Scientist: The target is gamma-interferon-inducible lysosomal thiol reductase from Caenorhabditis, or possibly one domain of it.

Its sequence is: MLAIISIASLAALTTAEDLVEVWGIAKCPDTTKFVRRQLLPFYNSFDTFPDDFKLEFHAVPAHGKTVNGTYINHCLHGAAECALNKLQMCSKKYIEQDSLVTIGCIQGKKKYKVRECAESQEGEHLLNDENAYRYHAAPNSAWIPWIQINGVRVQDAEKNLWKRVCELESMAQTEQCKNF

The starting design is a minibinder of 76 residues: MSLAKLLRKGIAIAMERGDDDAAEKFILFMIGIAMAKKQPNPSDPEARKKYKKLKKKAEKFVKKYLKKQKKKKKKQ

Predicted complex (target, then binder):
């Protein structure tokens, strides 16, 4: 019974939180510019985020399908991009805190040697899940990077992430945001 | 400083210096350790041994990397 009470309390807190979501493509130059100029500097300016704020990155494959029992993704910039996208999503799944640092490091690279999660069916399914989520949460995401704040597209956040996030109730009183 | 913080510092320096080989190794260490920590069978002595060995390898690598980077900074 204690676990049920604790889960309900935590669930209520998380459902009231602010959520910033970024859809990116590992080899997209515009995504790379956003990550280097906006996302990582913003993220790295905080030791921790407030409990009622979340920032999440989603990798975008082009499409995927099952061929002879094996799920395979295709990516806009080829197989090397899918490898990077999978490594980014494996980072998100397994690194409990600060996965954005590894995601940002992977972003825009030519190639990395992938292992375990990223070179397996687990990595392929993580991208498939991201693709399904994108069609649900961001069905009109024609431009990448695509940024939503609390489920609403904020086009301006691509070049003004700091301003748009600091306007949120969860973030406005942080030391990093007080002067915006 | 915890191993997770050391690894994050290592990857930040690797990114700053454009050291793609080091960055790749840090990413693989971070993912591998996180996966090994989440093994569902805590009584499996081989899984525990793999986890401890991986952490030790990662710690040795990052400490050596950070020491090397401090020497390069002094020379500059």
């Amino acid at each position: 019974m204690l676990a049920i009470i604790s889960i309900a309390s935590l669930a209520a807190l998380t459902t009231a939180e602010d959520l910033v979501e970024v859809w990116g493509i590992a080899k997209c130059p515009d995504t790379t510019k956003f990550v280097r100029r906006q996302l990582l500097p913003f993220y790295n300016s905080f030791d921790t985020f407030p409990d009622d704020f979340k920032l999440e990155f989603h990798a975008v494959p082009a499409h995927g399908k099952t061929v002879n029992g094996t799920y395979i993704n295709h990516c806009l910039h080829g197989a090397a991009e899918c490898a990077l996208n999978k490594l980014q999503m494996c980072s998100k799944k397994y690194i409990e805190q600060d996965s954005l640092v590894t995601i940002g490091c992977i972003q825009g690279k030519k190639k990395y040697k992938v292992r375990e999660c990223a070179e397996s069916q687990e990595g392929e399914h993580l991208l498939n899940d991201e693709n399904a989520y994108r069609y649900h949460a961001a069905p009109n995401s024609a431009w990448i990077p695509w940024i939503q704040i609390n489920g609403v597209r904020v086009q301006d956040a691509e070049k003004n992430l700091w301003k748009r996030v600091c306007e949120l109730e969860s973030m406005a009183q942080t030391e990093q945001c007080k002067n915006f | 400083m915890s191993l997770a913080k050391l690894l994050r510092k290592g990857i930040a320096i690797a990114m700053e210096r454009g050291d793609d080989d080091a960055a790749e190794k840090f990413i693989l260490f971070m993912i591998g350790i996180a996966m090994a920590k989440k093994q569902p069978n805590p009584s499996d002595p081989e899984a525990r041994k793999k986890y401890k060995k991986l952490k030790k390898k990662a710690e040795k690598f990052v400490k050596k990397y950070l020491k090397k980077q401090k020497k390069k900074k002094k020379k500059q």

Where on the target does it sit?

Colleague: On a patch of helices and loops. Binder helix 1 lies against target residues L40, D98, V101, T102 and C105. Binder helix 2 runs past the target's helical residues L87, S91, Y94 and I95, and reaches loop residues between K109 and C117. Every structure and binding effect we discuss is computed, not measured.

Scientist: Each candidate is built on the best design so far, the reference, and compared with it. What happens with the swap F61K?

Colleague: F61, in binder helix 3, has no steady contact with the target. The swap is expected to hurt greatly, and the calculation cannot place the binder with confidence. Interface contacts don't explain this, though the phenylalanine may support the binder's own fold.

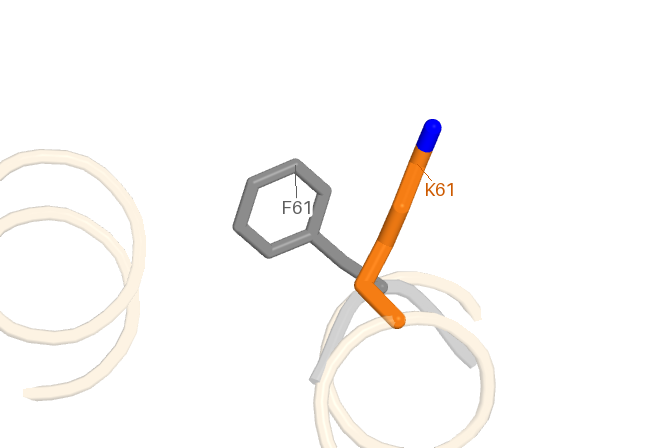
F61K, with the old side chain gray and the new one orange; target residues, blue in these close-ups, are too distant to appear here. Dashes in these pictures mark polar contacts in a single prediction; the discussion ignores those that don't recur across predictions.

Scientist: What about K38W?

Colleague: K38, in binder helix 2, rests against the target's Y94. This candidate comes out level in the prediction, so the reference stays. Tryptophan also rests on Y94, while binder M30 loses touch with target T102. The larger ring apparently adds little.

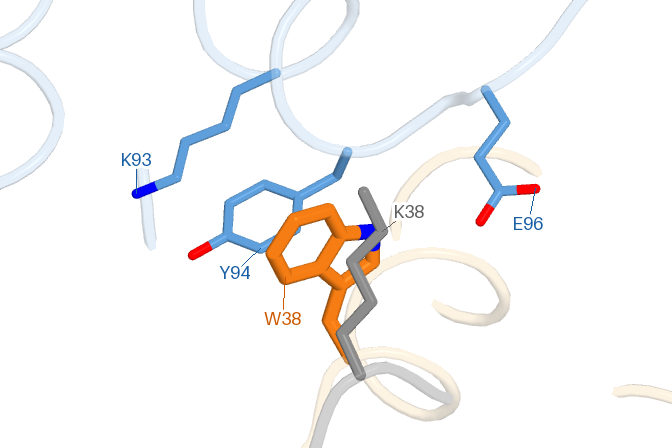
K38W beside target residues K93, Y94 and E96.

Scientist: And D20F?

Colleague: D20, in binder helix 2, forms a salt bridge with K109 in a target loop. The swap is strongly disfavored by the calculation, and no reliable arrangement of the complex emerges. Phenylalanine cannot supply the negative charge, and its bulk may add to the cost.

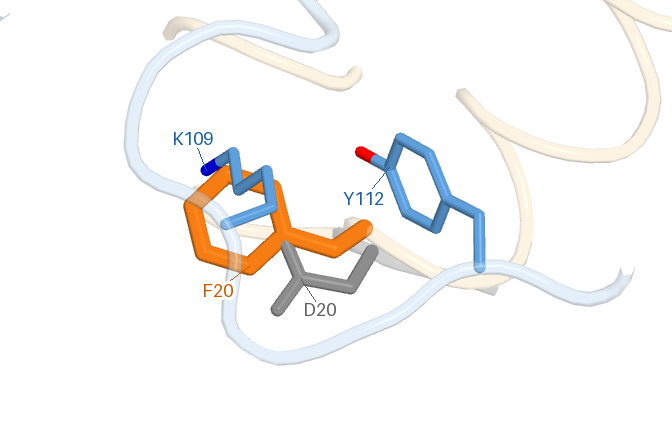
D20F laid onto the earlier design's pose, with target residues K109 and Y112.

Scientist: How does D20V fare?

Colleague: It replaces the same partner of target K109, and comes out behind in the prediction. Valine only grazes the target's K109 and Y112, and binder M30 parts from target T102. Since even a small nonpolar residue costs something, the missing charge probably matters.

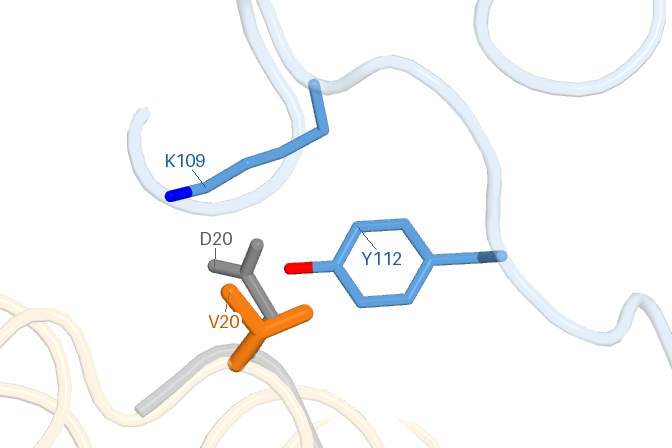
D20V with target residues K109 and Y112.

Scientist: What does I31R do?

Colleague: I31, midway along binder helix 2, sits against the target's L87 and S91. Arginine is expected to hurt badly, and the binder's placement becomes uncertain. A likely reason is that this spot is partly buried, and removing a charged group from water is expensive.

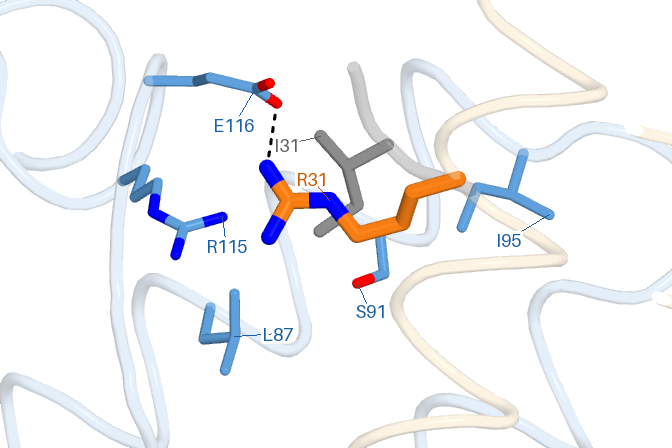
I31R among target residues L87, S91, I95, R115 and E116.

Scientist: What about K38Q?

Colleague: The binder's lysine leans on target Y94, and the calculation has no real preference between it and glutamine. Q38 keeps that contact, while binder M30 loses target T102. Lysine, tryptophan and glutamine all reach the tyrosine, which suggests a tolerant position. The reference keeps K38.

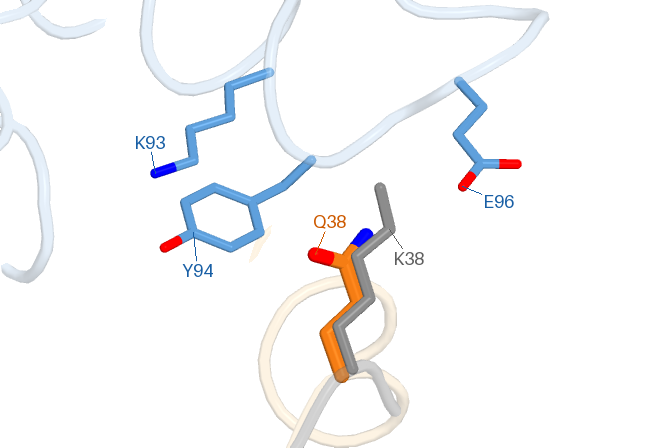
K38Q beside target residues K93, Y94 and E96.

Scientist: And A34R?

Colleague: A34, in binder helix 2, tucks its methyl group against the target's Y94 and I95. This candidate comes out far behind in the prediction. There is no dependable model of its contacts, but the helices plausibly lie too close here for a large side chain.

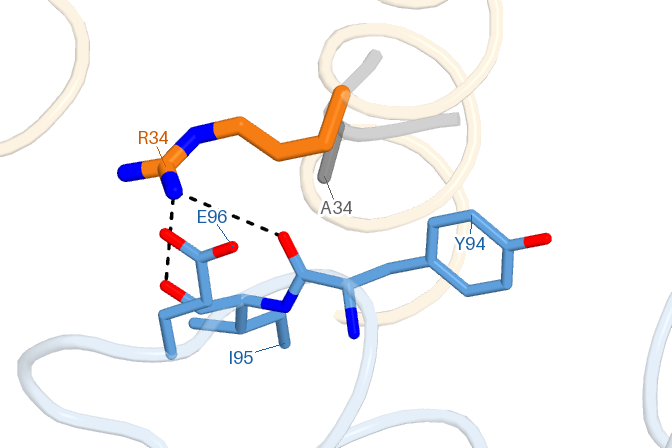
A34R with target residues Y94, I95 and E96.

Scientist: What happens with I31L?

Colleague: This replaces the binder isoleucine that meets target L87 and S91. It is strongly favored by the calculation and becomes the reference. Leucine lies against the target's C90 and Y94 instead, and binder I27 gains contact with target V114. The two side chains are the same size, but leucine branches one carbon farther from the backbone. That shape probably fits the surface better, and leucine also tends to suit helices.

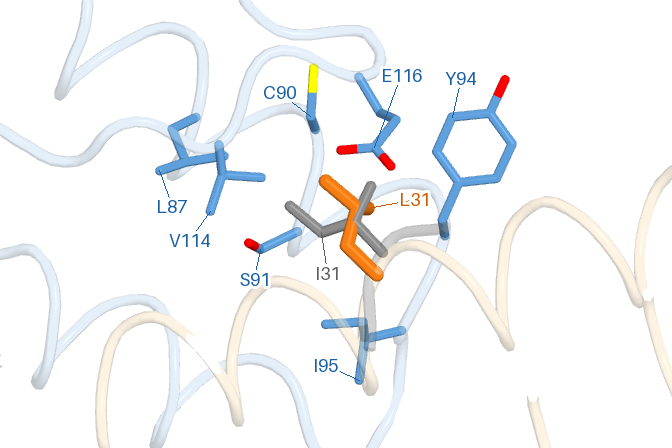
I31L among target residues L87, C90, S91, Y94, I95, V114 and E116.

Scientist: With L31 carried forward, what does D20Y do?

Colleague: Binder D20 still pairs with target K109. Tyrosine is expected to hurt severely, and the complex cannot be modelled with confidence. Phenylalanine, valine and tyrosine all remove the charge, and the rings fare worst, suggesting that bulk is a further burden.

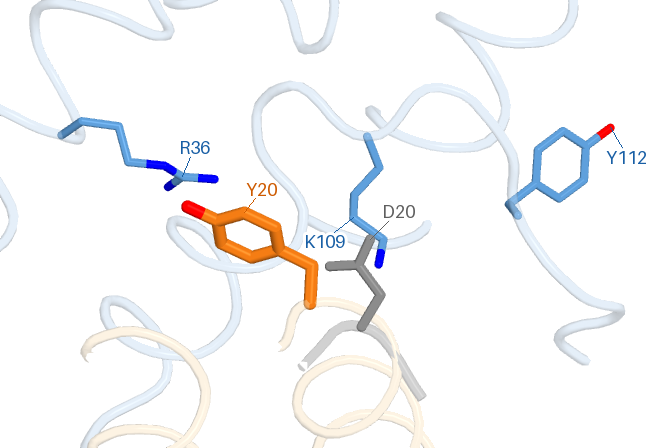
D20Y with target residues R36, K109 and Y112.

Scientist: How about M35Q?

Colleague: M35, in binder helix 2, spans the target's Y94, E116 and C117. The swap is disfavored by the calculation, so methionine stays. Glutamine keeps only Y94, and binder I27 trades target V114 for T102. Methionine's flexible, nonpolar end seems to settle against the loop better than an amide of similar length.

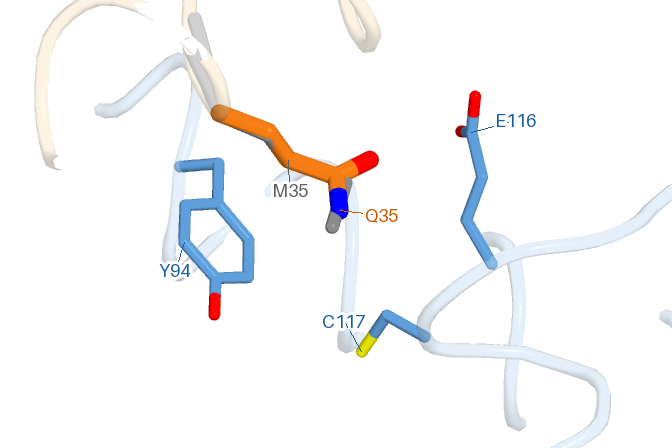
M35Q beside target residues Y94, E116 and C117.

Scientist: What about R8Q, in binder helix 1?

Colleague: In the current reference, R8 hydrogen-bonds to the target backbone at Y43, F46 and D47, lies against Y43, and forms a salt bridge with D98. The candidate comes out behind in the prediction and is not kept. Glutamine bonds to the backbone of target D98 and touches D98 and V101. Binder I11 and M30 lose target T102, while binder I27 shifts from target V114 to T102 and I106. Glutamine probably lacks the reach, charge and hydrogen-bond donors to stand in for arginine.

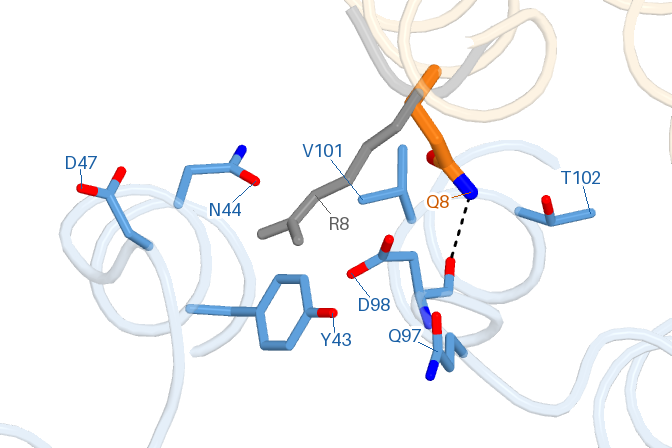
R8Q among target residues Y43, N44, D47, Q97, D98, V101 and T102.

Scientist: And A12N?

Colleague: A12, in binder helix 1, makes no lasting contact with the target. The swap is expected to help, and this candidate becomes the reference. Asparagine hydrogen-bonds to target N44, and binder R8 gains a bond to N44 too, although binder M30 loses target I95. The amide seems to reach a polar partner that alanine cannot use.

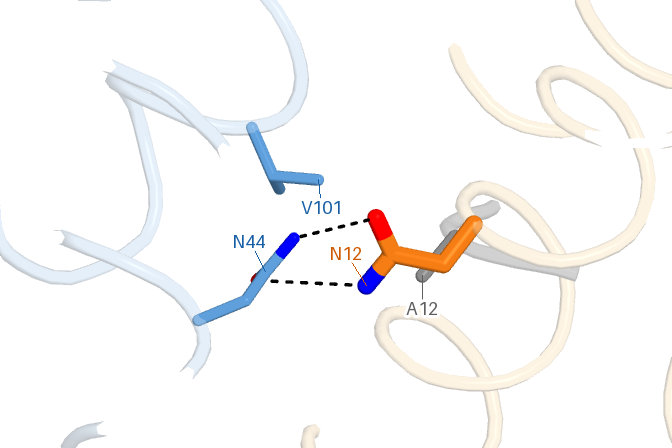
A12N with target residues N44 and V101.

Scientist: The reference now carries A12N/I31L. What does K37L do?

Colleague: K37 is in binder helix 2 but has no regular partner on the target. The prediction is essentially unchanged, so lysine stays. Leucine finds no partner either, presumably because this position faces away from the interface.

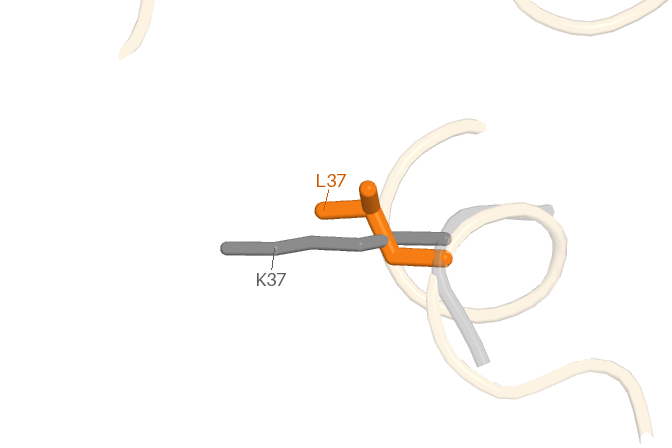
K37L, with no target residue near enough to be drawn.

Scientist: How does A34V fare?

Colleague: The binder's alanine still nestles against target Y94 and I95. Valine is heavily disfavored by the calculation. It touches the same residues, but contacts change elsewhere: binder I11 and M30 lose target T102, while binder R8, I27 and M30 gain target V101, T102 and I95, respectively. Together with A34R, this suggests that there is little spare room, and that even modest bulk shifts the binder.

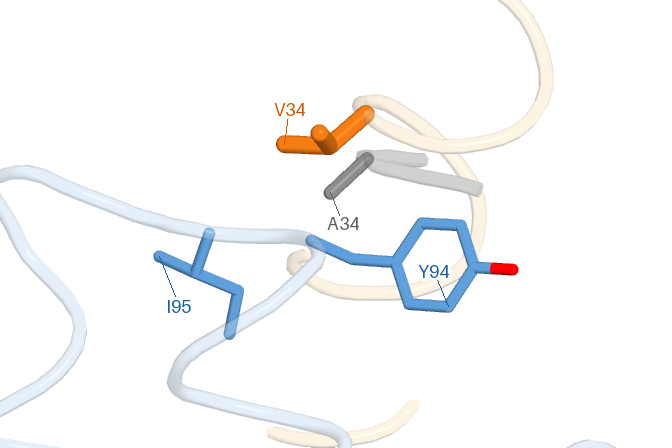
A34V beside target residues Y94 and I95.

Scientist: What about L31M?

Colleague: Binder L31 sits on target C90 and Y94. Methionine comes out about even in the prediction, and the reference keeps leucine. M31 retains those contacts and adds the target's S91 and I95, so touching more residues need not improve a design. The position seems to suit a nonpolar chain that is unbranched near the backbone.

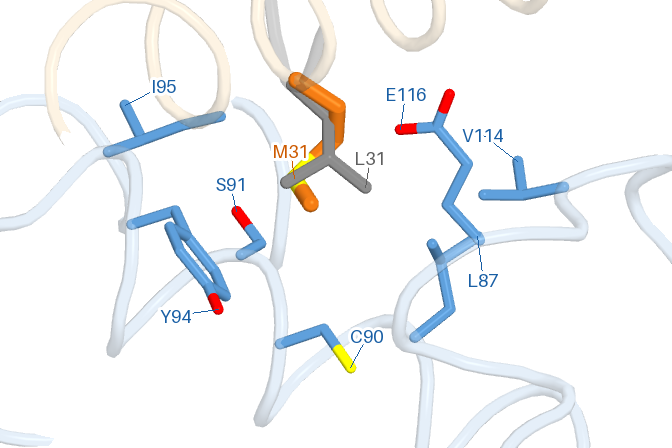
L31M among target residues L87, C90, S91, Y94, I95, V114 and E116.

Scientist: And E24L?

Colleague: E24, in binder helix 2, lies along the target's Y112 and K113 and hydrogen-bonds to the K113 backbone. The swap is expected to hurt a great deal. Leucine touches only Y112, and binder I11 and M30 lose target T102. Its side chain cannot accept a hydrogen bond, which probably costs the binder an anchor on this loop.

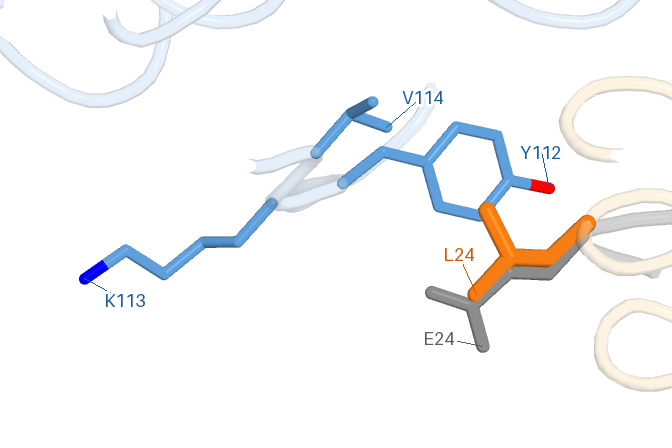
E24L with target residues Y112, K113 and V114.

Scientist: What happens with A4P?

Colleague: A4, near the start of binder helix 1, just brushes target D98. The swap is neither favored nor disfavored by the calculation, so alanine stays. Proline makes the same faint contact. It often disrupts helices, but is usually easier to accommodate in the first turn, which may apply here.

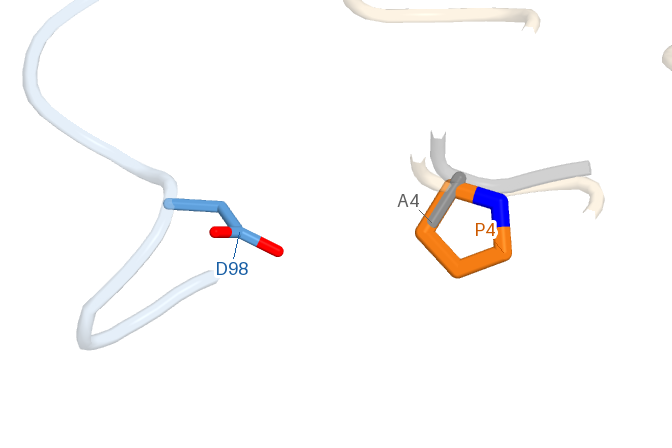
A4P beside target residue D98.

Scientist: And E24M?

Colleague: This replaces the binder glutamate that contacts target Y112 and K113 and bonds to the K113 backbone. It comes out far behind in the prediction. Methionine keeps only Y112, while binder R8 gains target V101 and binder M30 gains target I95. Both a branched and a flexible nonpolar residue fare poorly here, pointing to the lost carboxylate as the likely cause.

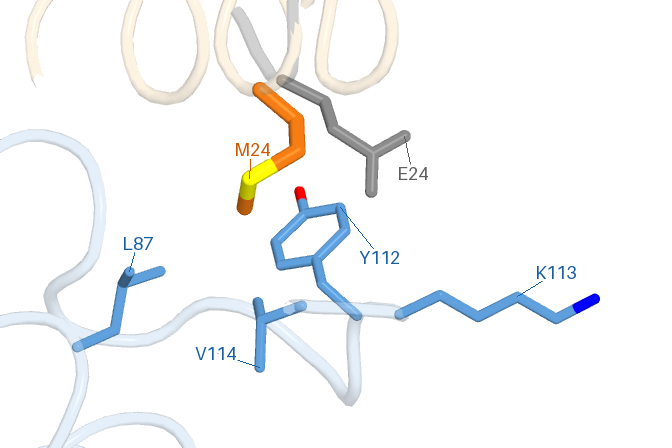
E24M with target residues L87, Y112, K113 and V114.

Scientist: Which design is best overall?

Colleague: The one carrying A12N/I31L, which the calculation strongly favors over the start and models with a confident interface.

Its sequence is: MSLAKLLRKGINIAMERGDDDAAEKFILFMLGIAMAKKQPNPSDPEARKKYKKLKKKAEKFVKKYLKKQKKKKKKQ

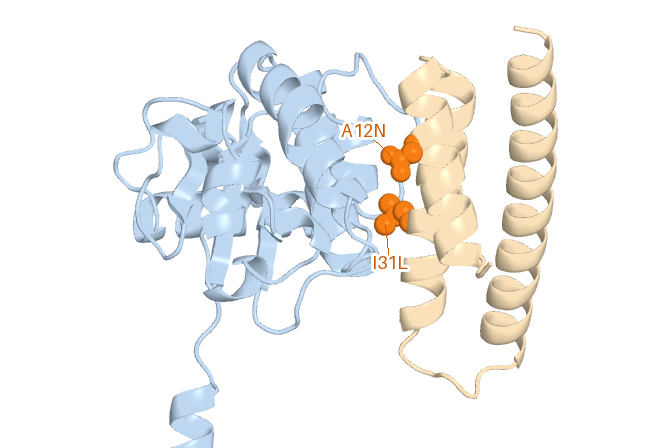
The whole final complex, with the target pale blue, the binder pale orange and the side chains changed by A12N/I31L as orange spheres.

Scientist: So what does this target want from a binder?

Colleague: The predictions favor a closely fitted nonpolar center with polar anchors around it. On binder helix 2, that means leucine or methionine at position 31 against target C90 and Y94, a small alanine at 34 against Y94 and I95, and methionine at 35 reaching E116 and C117. Binder I11, M15, I27, L28 and M30 complete the modelled nonpolar face, though no swap tests them.

For the anchors, the predictions favor binder R8 bonding to target N44 and the backbone of Y43 and F46, binder N12 bonding to target N44, binder D20 pairing with target K109, and binder E24 holding the target backbone at K113.

They disfavor nonpolar or aromatic replacements at binder position 20, nonpolar ones at 24, arginine at 31, added bulk at 34, and glutamine at 8 or 35. Binder positions 4, 37 and 38 tolerate the swaps tried, whereas the predictions favor keeping F61 even though it lies away from the target.